# Substitutions in a nanobody designed against grape chalcone–flavanone isomerase 2

The target was chalcone–flavanone isomerase 2 from Vitis vinifera.

Target sequence: MSPVPSVTAVQVENVLFPPSVKPPGSTNDLFLGGAGVRGLEIQGKFVKFTAIGVYLESSAVPTLAVKWKGKTVEELADSVDFFRDVVTGPFEKFTKVTTILPLTGRQYSDKVSENCVAFWKSVGIYTDAEAKAIEKFNEVLKDETFPPGNSILFTHSPLGALTMSFSKDGSLPEVGNAVIENKLLTEAVLESIIGKHGVSPEAKKSLAARLSELFCKEAGDEKIEAEKVAPVAC

Starting nanobody, numbered sequentially along the chain: QVQLVESGGGLVQPGGSLRLSCAASGFTFKDSWMTWVRQAPGKGPEWIAVIVEDLTHGRTDSTKGRFTISRDNAKNTLYLQMTSLKPEDTALYYCAKLDWDEDGKLYRGPGTQVTVSS

All structures and effects on binding described here were computed, so they are plausible estimates rather than measurements.

## Candidate 1: D101L

With D101L in place, the binder was predicted to roughly match the starting design, which served as the first reference. In the binder's CDR3, Asp101 had rested against target Lys111 and made a backbone hydrogen bond to Arg38. Leucine lay against the target's helical Asp110 and Lys111, with a backbone hydrogen bond to the latter.

The pose also shifted, adding framework contacts with target Gln43 and Lys45 but breaking the salt bridges from binder Asp31 and Glu53 to target Arg106. Gains and losses may have cancelled, and the reference stayed.

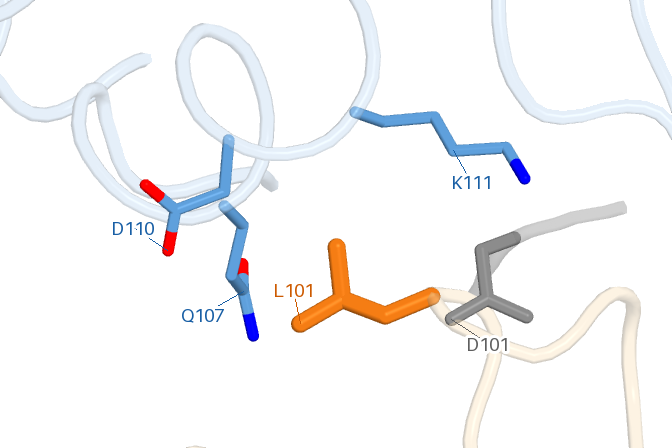
D101L beside target Gln107, Asp110 and Lys111, with the old binder overlaid on the new pose (old side chain gray, new one orange, target residues blue). Here and below, any dashes link polar atoms that lie close in one sampled model; the discussion ignores those that don't recur across predictions.

## Candidate 2: W100I

W100I, compared with the reference, was predicted to reduce affinity. The binder's Trp100, in CDR3, had spanned target Arg38, Phe49, Leu103 and Tyr108. Isoleucine could not be placed reliably. It is hydrophobic too, but probably lacks the reach and flat face that suit an indole to aromatic and arginine neighbours. Trp100 was kept.

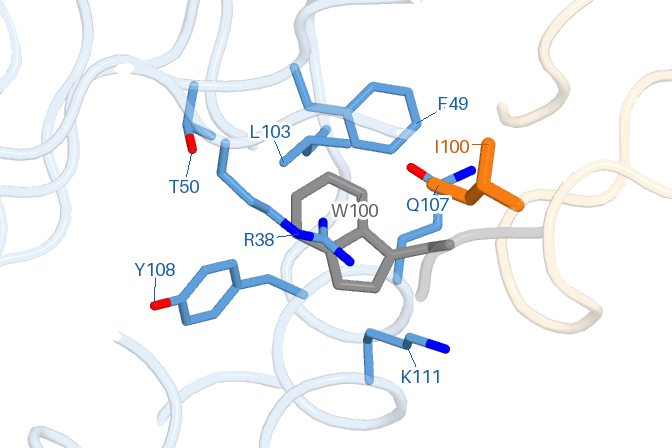
W100I among target residues including Arg38, Phe49, Leu103 and Tyr108.

## Candidate 3: W100V, D101E, E102M

Under W100V, D101E and E102M, predicted binding was impaired. This CDR3 rewrite removed the Trp100 ring, lengthened the acid beside target Lys111, and replaced Glu102, which had only grazed target Arg38, Leu40, His197 and Val199. The new geometry was uncertain. Losing the ring would fit the previous result, but the three effects could not be separated, and none was adopted.

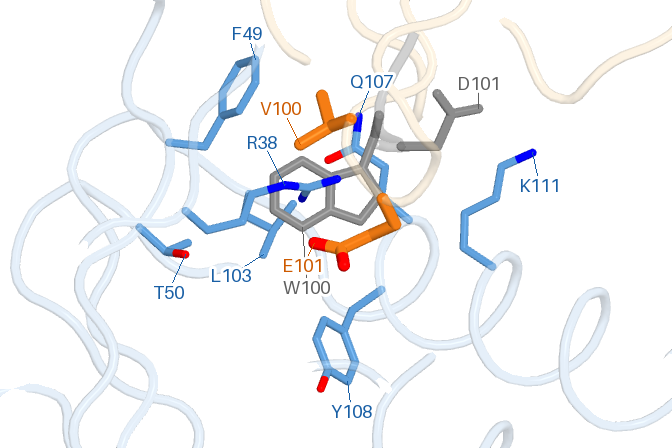
W100V and D101E near target Arg38, Phe49, Leu103 and Lys111.

## Candidate 4: V52W, T56L, E102W

V52W, T56L and E102W were expected to make the binder less potent at binding than the reference. In CDR2, Val52 had sat against target Pro102, while binder Thr56 and Glu102 were at the margins of the interface. No dependable pose emerged. Two added tryptophans may have been too bulky to fit, and the set was dropped.

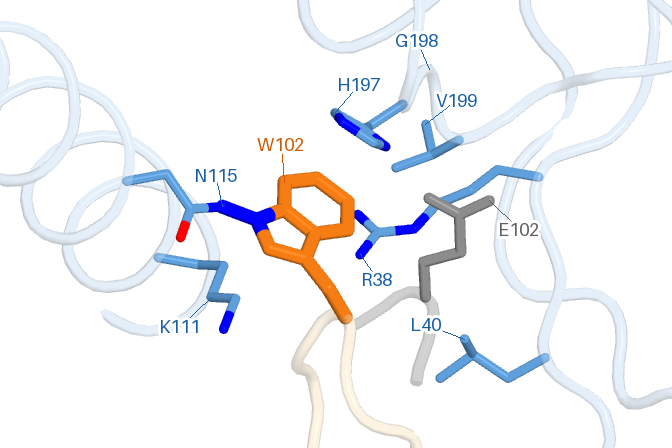
E102W with target residues including Arg38, Leu40, His197 and Val199.

## Candidate 5: W33H

With W33H in place, the binder underperformed the reference in the prediction. Its CDR1 residue Trp33 had covered target Phe49, Leu103 and Gln107 and hydrogen-bonded to that glutamine. Histidine's position was unresolved. The smaller, more polar ring may have given up those interactions without supplying a good replacement, and it was not retained.

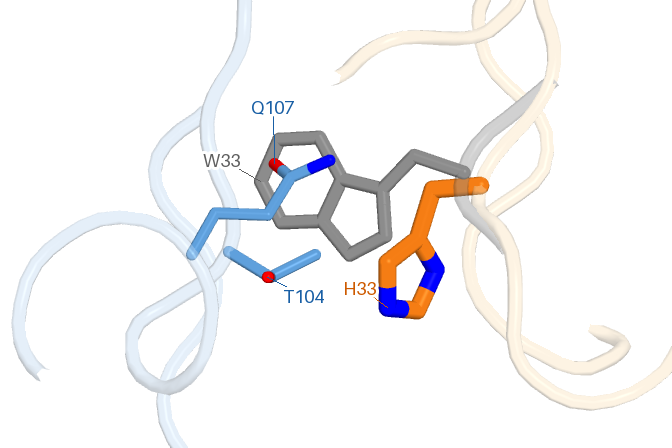
W33H beside target Thr104 and Gln107, with the old binder overlaid on the new pose.

## Candidate 6: W33H, L55T, E102S

W33H, L55T and E102S together were predicted to roughly preserve affinity. Besides changing Trp33, they shortened the binder's peripheral Glu102 and its Leu55, which had leaned on target Pro102 and Thr145. Since W33H alone had scored worse, the other two apparently compensated, but the pose was too uncertain to show how. The reference was unchanged.

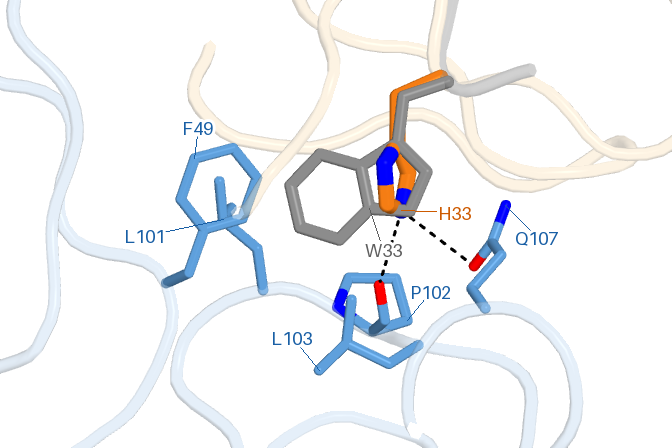
W33H near target Phe49, Leu101, Pro102, Leu103 and Gln107.

## Candidate 7: D31E, H57D, D101L

Under D31E, H57D and D101L, modelled binding improved. Binder Leu101 again lay against target Asp110 and Lys111, where a nonpolar side chain could use the lysine's hydrocarbon stem and avoid repelling the aspartate.

The other two positions lost contact. Binder Glu31 only brushed target Gln107, whereas Asp31 had hydrogen-bonded to it and paired with Arg106. Binder Asp57 scarcely reached the target, whereas His57 had rested on its Leu101, Pro102 and Pro148. D101L alone had been neutral, so the contacts did not explain the gain. All three substitutions entered the new reference.

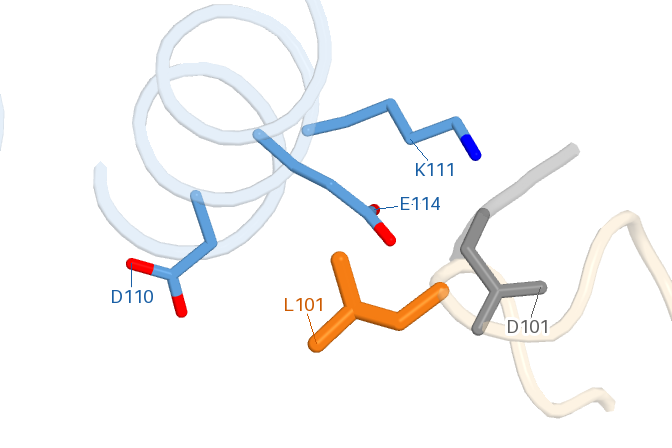
D101L beside target Asp110, Lys111 and Glu114, with the old binder overlaid on the new pose.

## Candidate 8: D103M

D103M was expected to leave the binder less potent at binding than the new reference. Asp103, in CDR3, had formed a salt bridge with target Lys111. Methionine had no trustworthy placement, but an uncharged side chain cannot keep that pairing, which probably accounted for the loss. Asp103 stayed.

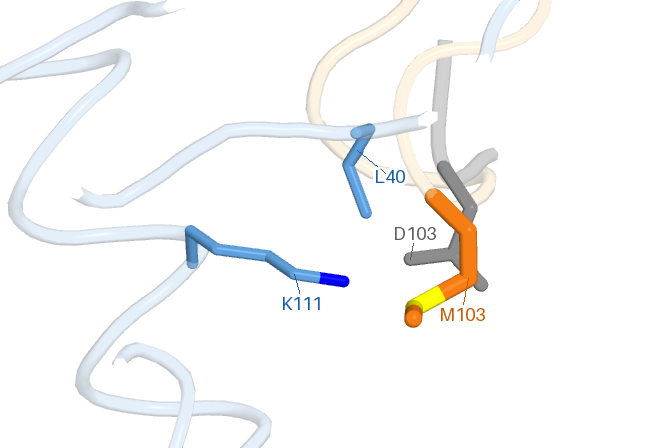
D103M next to target Leu40 and Lys111.

## Candidate 9: V52I, E53L, L101D

With V52I, E53L and L101D in place, the binder was predicted to fall far short of the reference. Its Val52 had contacted target Pro102, its Glu53 target Thr104, and its Leu101 the target helix. The new contacts could not be established. Crowding in CDR2, loss of the glutamate, or an acid returning near target Asp110 could each have contributed. All were discarded.

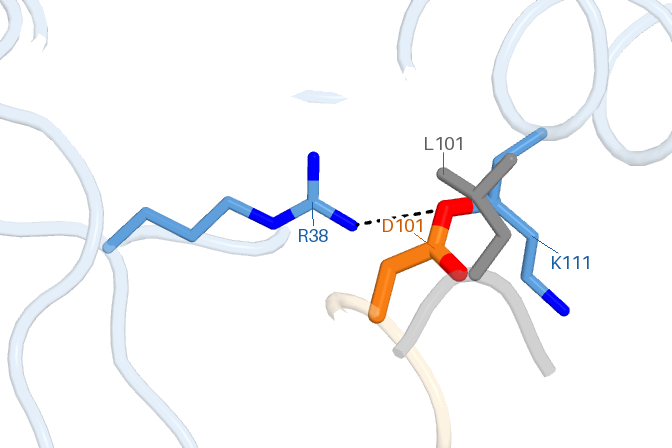
L101D near target Arg38 and Lys111, with the old binder overlaid on the new pose.

## Candidate 10: W33Y, T56K, W100N

W33Y, T56K and W100N probably reduced predicted affinity relative to the reference. Binder Tyr33 kept the tryptophan's contact with target Phe49 and the hydrogen bond it made in this reference to the Pro102 backbone. Binder Lys56 remained marginal, like the threonine before it.

The largest local change was at binder position 100. Tryptophan had engaged target Arg38, Phe49, Leu103, Gln107 and Lys111, while asparagine merely skimmed Gln107. That made W100N the likeliest cause, though it was not isolated. The reference stood.

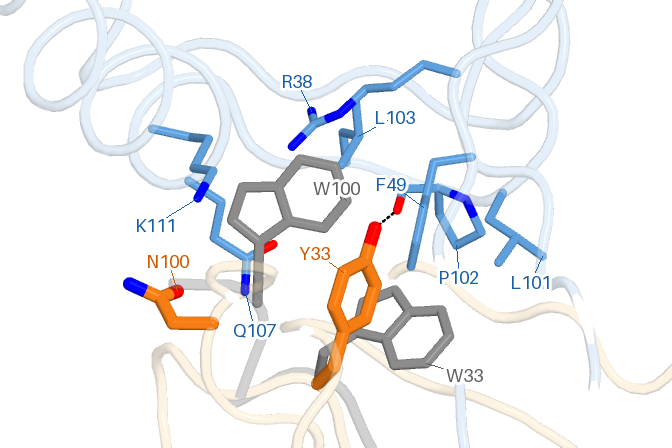
W33Y and W100N with target residues including Arg38, Phe49, Pro102 and Gln107.

## Candidate 11: D57Y, G58I

Under D57Y and G58I, computed binding improved greatly. Where binder Asp57 had hardly touched the target, tyrosine settled against its loop residues Leu101 and Pro102. An aromatic ring plausibly suits that nonpolar surface better than a carboxylate, which is costly to strip of water.

Binder position 58 made no lasting contact before or after, though isoleucine might have stiffened CDR2, so the credit belongs to the pair. Elsewhere, binder Tyr94 replaced Arg108 as hydrogen-bond partner to target Gln43. Both substitutions were carried forward.

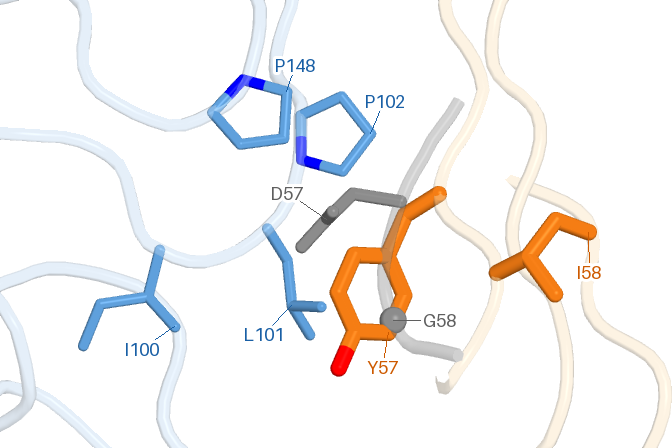
D57Y and G58I with target Ile100, Leu101, Pro102 and Pro148.

## Candidate 12: E53S

E53S was predicted to render the binder far less potent at binding than the reference. Glu53 had lain against target Thr104, whereas serine held no stable contact. The binder also lost Trp33's hydrogen bond and Val50's packing to target Pro102, along with Val52's contact with Thr104. Despite some new contacts elsewhere, this suggested that the longer side chain helped seat CDR2. Glu53 was kept.

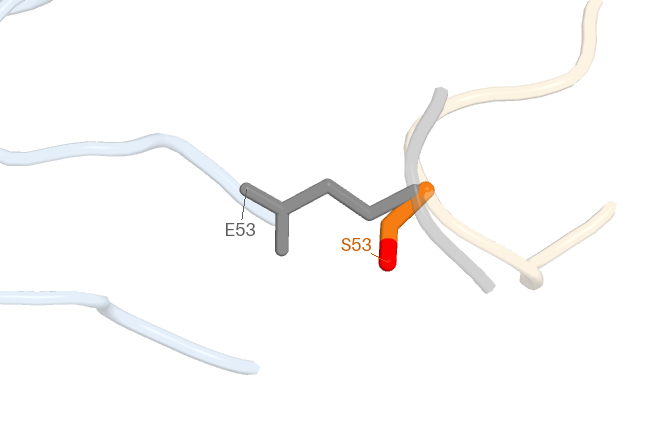
E53S with the old binder overlaid on the new pose and no target residue close enough to draw.

## Candidate 13: W33L, E53Q

With W33L and E53Q in place, the modelled binder underperformed the reference. Trp33 had contacted target Phe49 and Leu101 and bonded to the Pro102 backbone. Leucine, whose side chain cannot hydrogen-bond, only grazed Pro102 and Gln107. Binder Gln53 still reached target Thr104. The contacts pointed toward W33L, although the lost charge at 53 may also have mattered. Neither was kept.

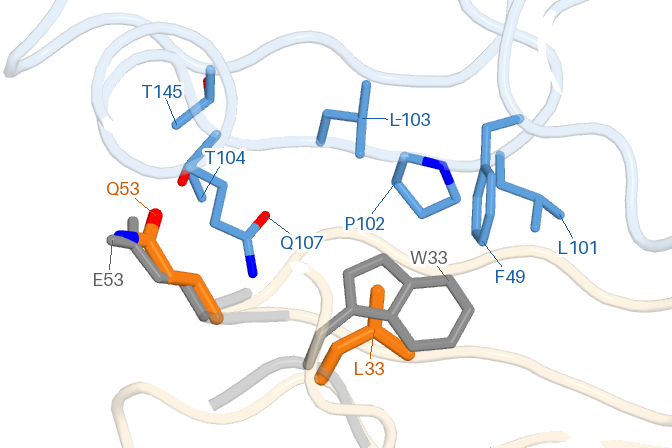
W33L and E53Q near target Phe49, Pro102, Thr104 and Gln107.

## Candidate 14: W33T, L55I

W33T and L55I, compared with the reference, were predicted to lower affinity. Binder Thr33 exchanged the tryptophan's contacts for a hydrogen bond to target Gln107. Binder Ile55 touched the same target residues as leucine had: Pro102, Thr145 and Pro147. Among other rearrangements, binder Val50 lost target Pro102 and binder Leu98 lost target Phe49, suggesting a poorer fit. The pair was not adopted.

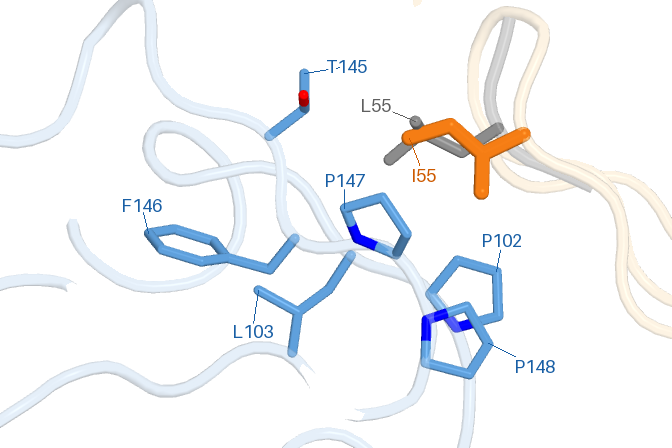
L55I among target residues including Pro102, Thr145 and Pro147.

## Candidate 15: W33T

Under W33T alone, predicted binding was slightly improved. Threonine again hydrogen-bonded to target Gln107, while binder Val50 gained target Leu101 and binder Leu101 regained target Lys111. These gains may have just outweighed the loss of the indole's contacts, and W33T was kept.

The comparison also implicated L55I in the previous result. Isoleucine branches closer to the backbone than leucine and may have fitted less well despite having the same neighbours.

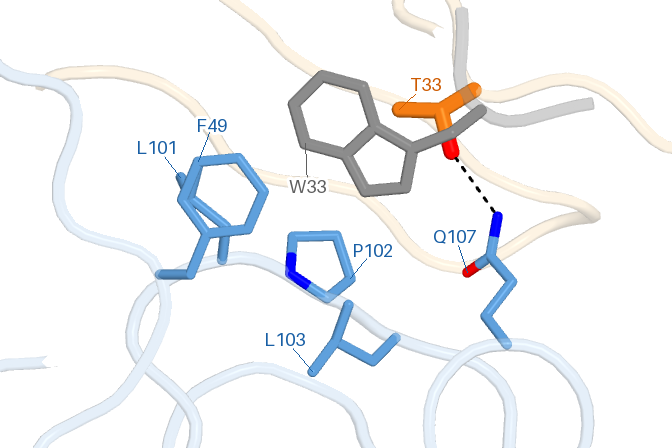
W33T with target Phe49, Leu101, Pro102, Leu103 and Gln107.

## The final design and what the target favors

Candidate 15 was the best overall, carrying D31E, W33T, H57Y, G58I and D101L relative to the start. It was predicted to bind far better than the starting design, with a confidently modelled interface.

Final sequence: QVQLVESGGGLVQPGGSLRLSCAASGFTFKESTMTWVRQAPGKGPEWIAVIVEDLTYIRTDSTKGRFTISRDNAKNTLYLQMTSLKPEDTALYYCAKLDWLEDGKLYRGPGTQVTVSS

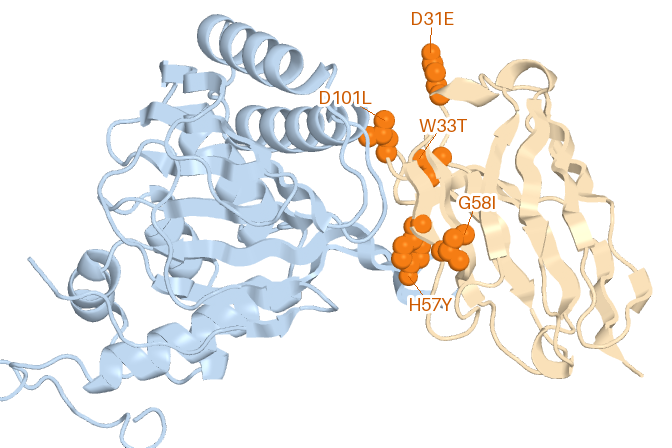
The final complex, with the target pale blue, the binder pale orange and side chains that differ from the start as orange spheres.

The predictions favored a largely nonpolar CDR2 against the target's proline-bearing loops. Binder Val50, Val52, Leu55 and Tyr57 gathered around target Pro102, with Tyr57 introduced alongside Ile58 and the longer Glu53 reaching target Thr104. In CDR1, a small hydrogen-bonding threonine at 33, facing target Gln107, did slightly better than tryptophan.

In CDR3, they favored a broad aromatic Trp100 over target Arg38, Phe49 and Leu103, and an acidic Asp103 near target Lys111. Leucine at 101 fitted the target helix, although it brought no gain alone. Binder Trp47, Leu98 and Leu106 added hydrophobic packing around target Ile42, Val47 and Phe49, and binder Tyr94 hydrogen-bonded to target Gln43.

The predictions argued against shrinking the binder's Trp100 or Glu53, replacing Asp103 with a nonpolar residue, putting isoleucine at 55, or introducing histidine at 33 on its own.